# Reading an antibody interface, one change at a time

The target is a nonstructural protein, or possibly one domain of it: MTPPTATQLAEEVKRLAAEYPDKQAACQYFESDTGEPCCIVGHALAKFGYTYADAAKRQWNTGVDVGELFHKGVIALGDGESYDLLDGLREVQSAQDDGLPWGEAVKALSE

The starting antibody Fv, with heavy (H:) and light (L:) chains each numbered sequentially: VH: QITLKESGPTLVKPTQTLTLTCTFSGFLSPPLPPNISWIRQPPGKALEWLASIYRNDKKYYNPSLKSRLTVTKDTSKNQVVLTMTNMDPVDTATYYCARLQTAQFAYWGQGTLVTVSS VL: DIQMTQSPSSLSTSVGDRVTITCRASQDISYSLAWYQQKPGKAPKLLIYDALALRSGVASRFSGSGSGTDFTFTISSLQPEDVATYFCQQNYNGLSTFGQGTKLEIK

Modelled complex:
Amino acid sequence: MTPPTATQLAEEVKRLAAEYPDKQAACQYFESDTGEPCCIVGHALAKFGYTYADAAKRQWNTGVDVGELFHKGVIALGDGESYDLLDGLREVQSAQDDGLPWGEAVKALSE
Amino acid sequence: QITLKESGPTLVKPTQTLTLTCTFSGFLSPPLPPNISWIRQPPGKALEWLASIYRNDKKYYNPSLKSRLTVTKDTSKNQVVLTMTNMDPVDTATYYCARLQTAQFAYWGQGTLVTVSS
Amino acid sequence: DIQMTQSPSSLSTSVGDRVTITCRASQDISYSLAWYQQKPGKAPKLLIYDALALRSGVASRFSGSGSGTDFTFTISSLQPEDVATYFCQQNYNGLSTFGQGTKLEIK
């Protein structure tokens, strides 16, 4: 499996936030009971083919932010992509964990 | 362009309570309600984090100073207020407010020097 | 309570030299470490975050490495404008702590 780039992940995060702007999800990437994606980044990773089994086996389903996903090889930086884009995705996670709905949390990725 | 500005007294007597206000304005980057921290620096010495207040009102305090510190916010005024009780000459320092973004401080106020002496 | 031990406390070296400053955390903080530059009378400036990431607009001669408990800040070729005090900082558990600082001077 080829990891999604930060740009690909950010584009899907923006799409999800536009579709479900009022959704709130302070949760792990995948629900351990059902295997369904839970937080906004979990949904985006699922689009690129990741599953609960992947997250559990590689020990990143809980307690791991986007920066650590990059260090684990779950997300990649493509040629010319800035580390600042990963920081923007971490800020989306932080805002979501603080209880902001997705339409607000996604503002961390504004130009 | 975000700006943060500290305001409050520049001279405080020992045992008094210090109250400092951080006012933030301009474009926020990112444009989210900011998490705000207070950091101080005695002249010629290391930075010392005092307290943080998050957009969801979660608060963290430096454990060695926790009994003396209170941080609150007024989102309608774009202000965060630090209160520090029982001031002592060793508390003489420049006091900064800064935006905590994820886990680092990318944006700082200019700082205000508070001198504690009789 | 996570303690940050920074070394050396001061350093005097020549323009063009490689500069290395270290920070040690009292416990594993993963990559949750930042490096700041501070010039006299100014607020600190964030140079490096997440241990490795160079902030946009910061010169490429600055770099960071490490994870866990041992972290290194490097200036590949010292420039006159790099005279400053440098601090590391962690915020792993919401309780930020700073290293004691390293005062960097030119011989």

Every structure and binding outcome here is a computational prediction rather than a measurement.

## 1. H:Q101R

How would you characterise the impact of H:Q101R, in CDR-H3, on the bound state?

Prediction: The bound state is stabilised, and this becomes the working design. Glutamine only grazes D87 and E91 of the target, whose residues carry no prefix. Arginine forms salt bridges with D87 and E111 and rests against E91, so a long, positive side chain appears to suit this acidic patch. Elsewhere, H:R99 gains a salt bridge with E111, while H:P30 and H:P31 lose some packing.

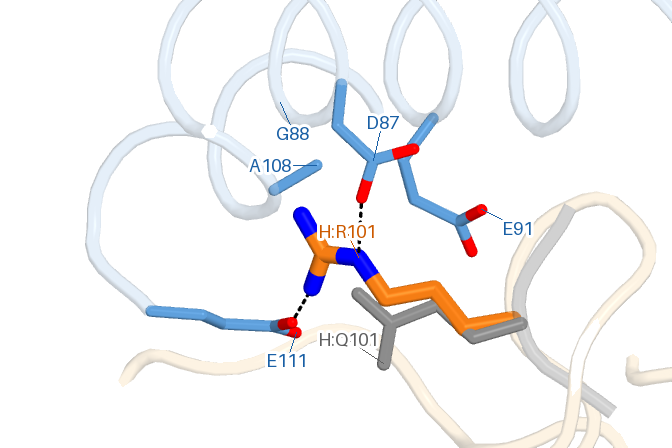
H:Q101R, with the old side chain in gray, the new one in orange, and target D87, E91 and E111 in blue. Only one of the repeated predictions is pictured each time, with dashes for its possible hydrogen bonds; the text counts only contacts that most of the models share.

## 2. H:R101Y

Is binding to the target worse or better with H:R101Y?

Prediction: Far worse, so arginine stays. No reliable bound arrangement emerges, leaving tyrosine's contacts unknown. A neutral ring presumably cannot replace the salt bridges to D87 and E111.

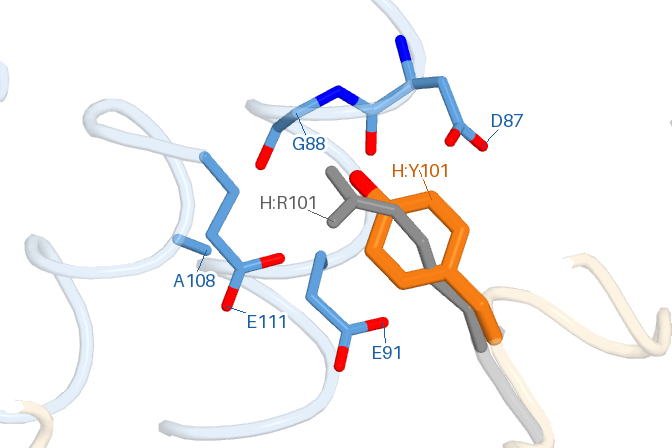
H:R101Y laid onto the earlier design's pose, beside target D87, E91 and E111.

## 3. H:R55Y

What would you expect if H:R55Y were applied to CDR-H2?

Prediction: Expect much weaker binding; the change is dropped. H:R55 pairs with the charges of E91 and D98 and lies against L100. The tyrosine design cannot be placed on the target with confidence, which suggests that this acidic site also depends on a positive partner.

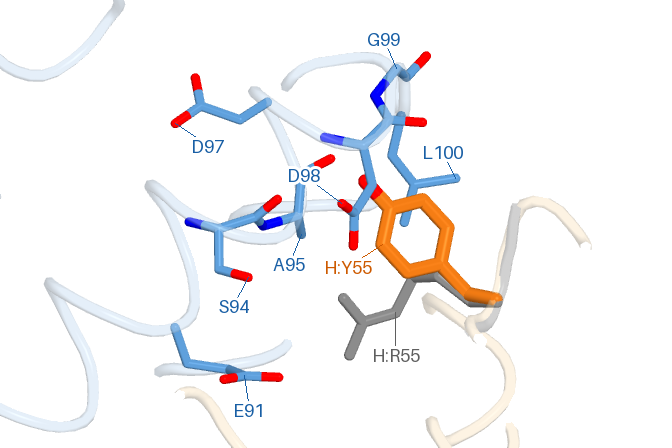
H:R55Y laid onto the earlier design's pose, beside target E91, D98 and L100.

## 4. H:R101H

If you tried H:R101H in the binder, what outcome would you anticipate?

Prediction: A large decline, and H:R101 remains. The modelled complex is too uncertain to interpret. Histidine is shorter than arginine and mostly neutral, so it is probably ill suited to bridging D87 and E111.

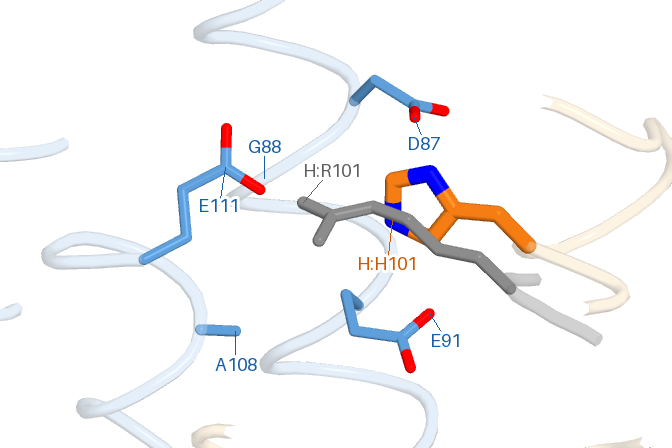
H:R101H with target D87, E91 and E111.

## 5. H:N56H

Which direction does binding move with H:N56H, in CDR-H2?

Prediction: Nowhere; it stays about flat. Asparagine and histidine both sit against D98, and the ring seems to add nothing. The working design retains H:N56.

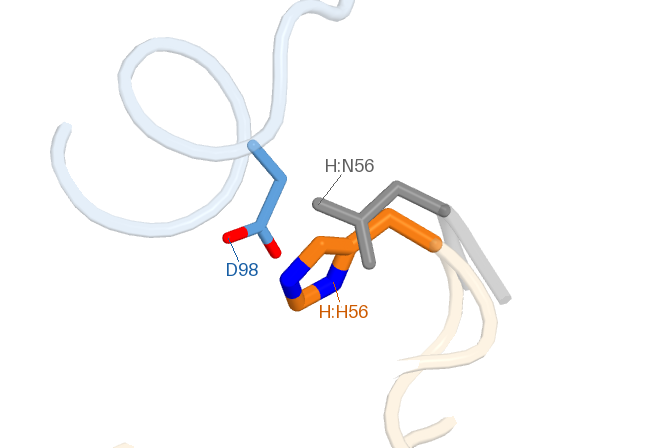
H:N56H beside target D98.

## 6. L:L52F

Would you keep L:L52F, in CDR-L2, or drop it?

Prediction: Keep it; computed binding improves, and the change joins the working design. Leucine meets only H71, whereas phenylalanine lies against F70, H71 and Y83. The larger, flat side chain plausibly fits this aromatic cluster better. The gain comes even though H:L32 loses its packing with E91 and A95, and L:D50 its hydrogen bond to H71.

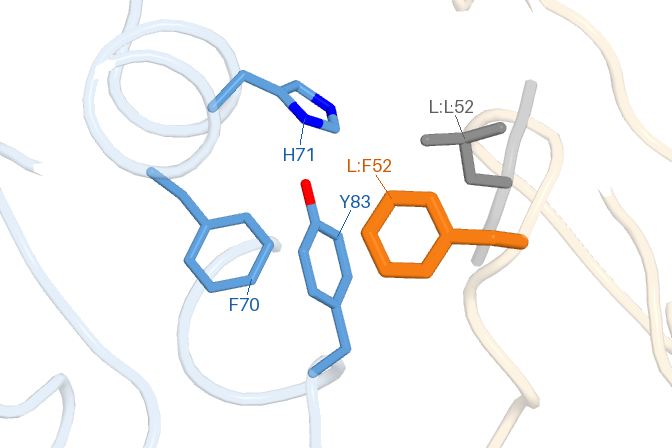
L:L52F with target F70, H71 and Y83.

## 7. L:L54N

How does L:L54N, further along CDR-L2, affect the bound state?

Prediction: The bound state is essentially unaltered, and L:L54 stays. Either residue merely brushes D84, probably too lightly for polarity to matter.

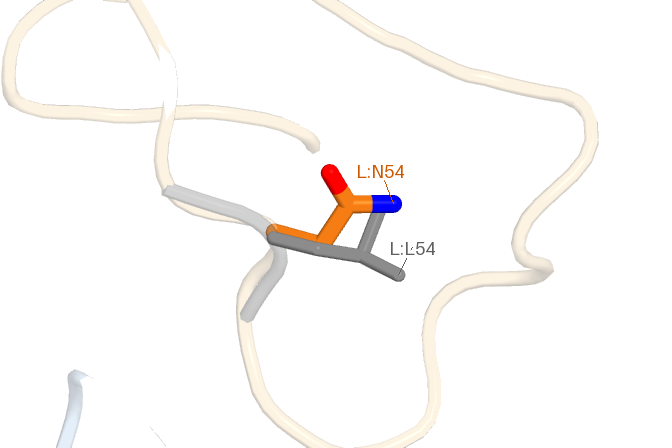
L:L54N, with no target residue close enough to be drawn.

## 8. H:Q104H

Is binding worse or better with H:Q104H, in CDR-H3?

Prediction: Better, so the change is carried forward. Glutamine hydrogen-bonds to D87, while histidine only skims D87 and R90. These contacts do not explain the improvement.

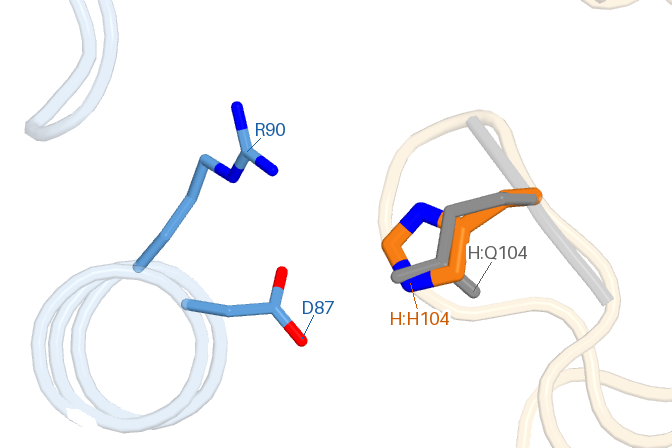
H:Q104H near target D87 and R90.

## 9. H:P31L

What would you expect if H:P31L were applied to CDR-H1?

Prediction: Expect roughly unchanged binding; H:P31 is retained. Proline has no consistent contact here, while leucine reaches L100 and E104. H:S29 also gains a hydrogen bond to E104, and H:L32 settles against L100 and K107. However, H:L28 and H:P30 lose their hold on K107, and H:R55 loses its salt bridge with E91. The gains and losses may simply cancel.

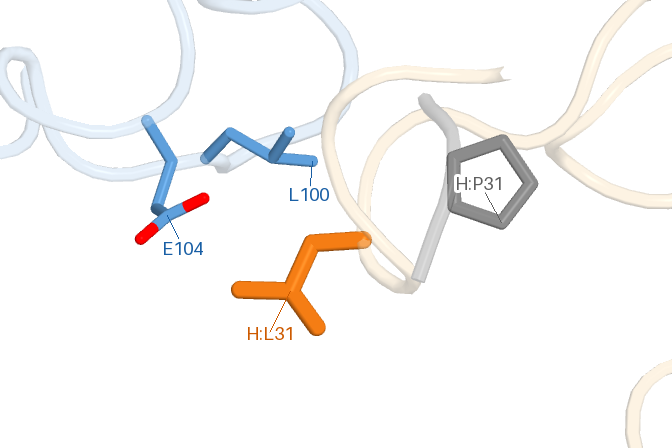
H:P31L near target L100 and E104, with the old binder laid onto the new pose.

## 10. H:Y107R

If you tried H:Y107R, at the end of CDR-H3, what would you anticipate?

Prediction: Essentially no change, so tyrosine stays. It makes only glancing contact with E111, and arginine finds no lasting partner. A positive charge near an acidic surface apparently needs suitable placement to help.

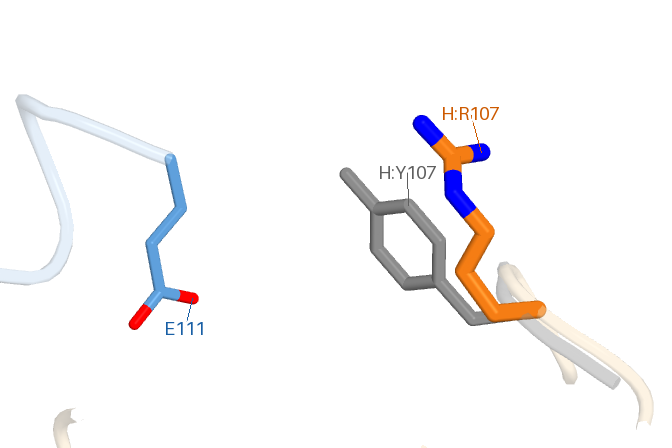
H:Y107R near target E111.

## 11. H:R101D

Which direction does binding move with H:R101D?

Prediction: Sharply downward, and the change is discarded. Aspartate gives up the salt bridges to D87 and E111 and puts a negative charge near E91, where repulsion is likely. H:R99 also loses its salt bridge with E91, and H:L28 and H:P30 their contacts with K107.

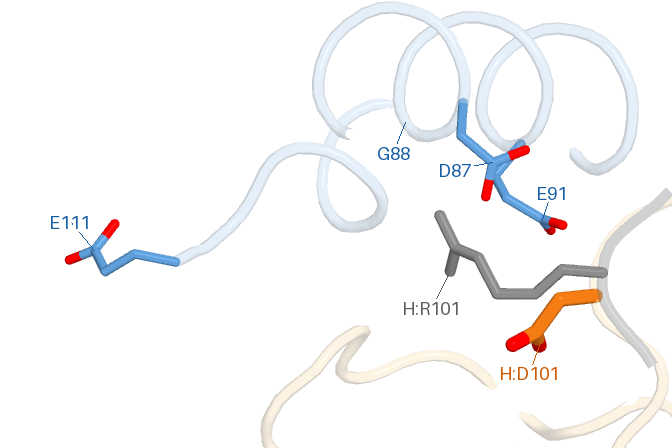
H:R101D with target D87, E91 and E111.

## 12. L:D50S

Would you keep L:D50S, in CDR-L2, or drop it?

Prediction: Either way; modelled binding hardly shifts, and L:D50 remains. Aspartate forms a salt bridge with R90 and both touches and hydrogen-bonds to Y83. Serine offers just a hydrogen bond to R90. Meanwhile, L:Y49 gains a hydrogen bond to the Y83 backbone, and H:T102 loses its bond to R90. The rearranged polar contacts seem to be an adequate substitute.

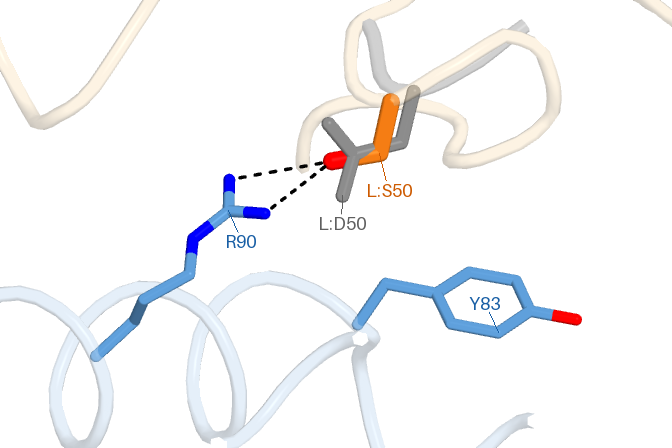
L:D50S beside target Y83 and R90.

## 13. L:S56T

How would you characterise the impact of L:S56T, in CDR-L2, on the bound state?

Prediction: The bound state is about as stable as before, and serine stays. Both residues hydrogen-bond to S82 and D84, and also engage D84 through their backbone. Threonine preserves the hydroxyl, and its extra methyl appears to make little difference.

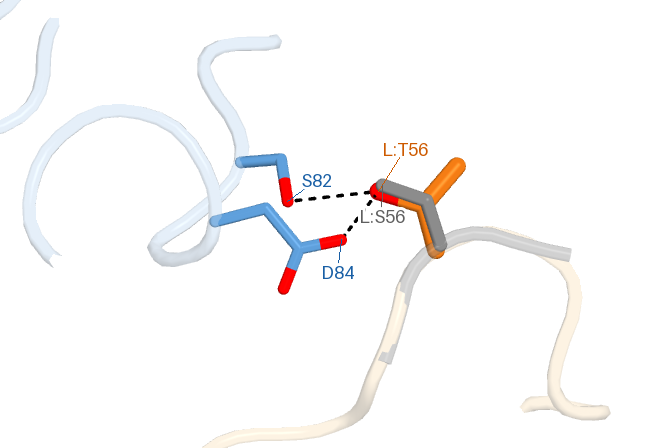
L:S56T beside target S82 and D84.

## 14. H:A103T

Is binding worse or better with H:A103T, in CDR-H3?

Prediction: Better, and the working design takes it up. Alanine has no persistent contact, and threonine only just reaches R90. Next door, H:H104 gains a hydrogen bond to D87, while H:T102 loses its bond to R90. The benefit may be indirect, arising from how the loop sits.

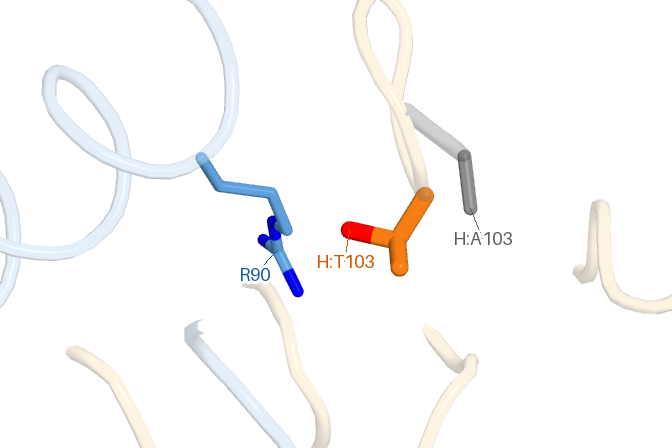
H:A103T near target R90.

## 15. L:D50V

What would you expect if L:D50V were applied to the binder?

Prediction: Expect weaker binding; aspartate is kept. Valine still leans on Y83 but loses the hydrogen bond to it and the salt bridge with R90. Since serine is tolerated in design 12, this position probably needs polarity more than it needs charge.

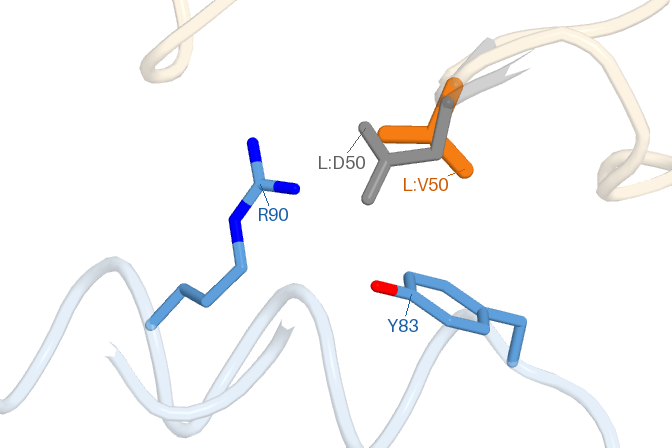
L:D50V beside target Y83 and R90.

## 16. H:R101H

If you tried H:R101H on the present working design, what would you anticipate?

Prediction: A decline, so arginine stays. Unlike in design 4, histidine's contacts can be read: it hydrogen-bonds to D87 and rests against E91, while H:T102 gains a hydrogen bond to E91. These apparently fall short of arginine's salt bridges with D87 and E111.

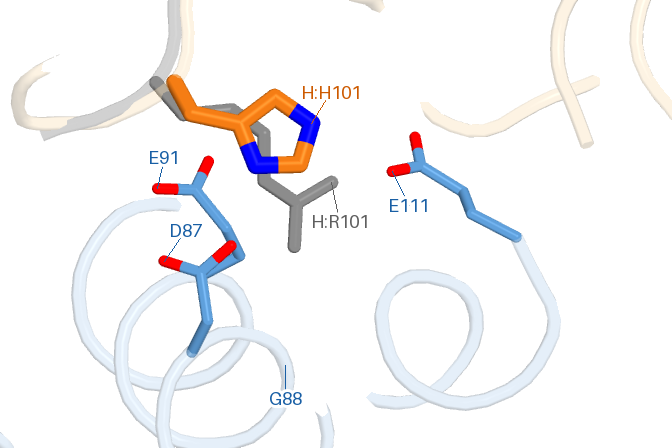
H:R101H with target D87, G88, E91 and E111.

## What this target wants

The best design combines H:Q101R, L:L52F, H:Q104H and H:A103T, and is predicted to bind far better than the start: VH: QITLKESGPTLVKPTQTLTLTCTFSGFLSPPLPPNISWIRQPPGKALEWLASIYRNDKKYYNPSLKSRLTVTKDTSKNQVVLTMTNMDPVDTATYYCARLRTTHFAYWGQGTLVTVSS VL: DIQMTQSPSSLSTSVGDRVTITCRASQDISYSLAWYQQKPGKAPKLLIYDAFALRSGVASRFSGSGSGTDFTFTISSLQPEDVATYFCQQNYNGLSTFGQGTKLEIK

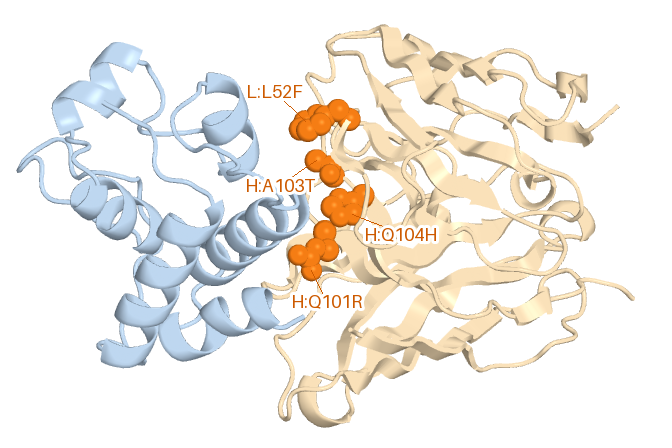
The whole final complex, with the target in pale blue, the binder in pale orange, and side chains that differ from the start as orange spheres.

The predictions favor long, positive side chains facing the target's acidic residues. H:R101 pairs with D87 and E111, and H:R55 with E91 and D98; every alternative tried at either position fares worse. H:R99, never varied, bridges E91 and E111. Nearby, H:T103 and H:H104 are preferred, though the reasons are less clear.

On the light chain, the predictions favor aromatic L:F52 against F70, H71 and Y83, and a polar residue at L:50 that can engage R90. Serine and threonine serve equally at L:56 beside S82 and D84. Framework residue L:Y49, also never varied, contacts Y83, D84 and D87.

The changes to avoid, on these predictions, are tyrosine, histidine or aspartate at H:101, tyrosine at H:55, and nonpolar valine at L:50.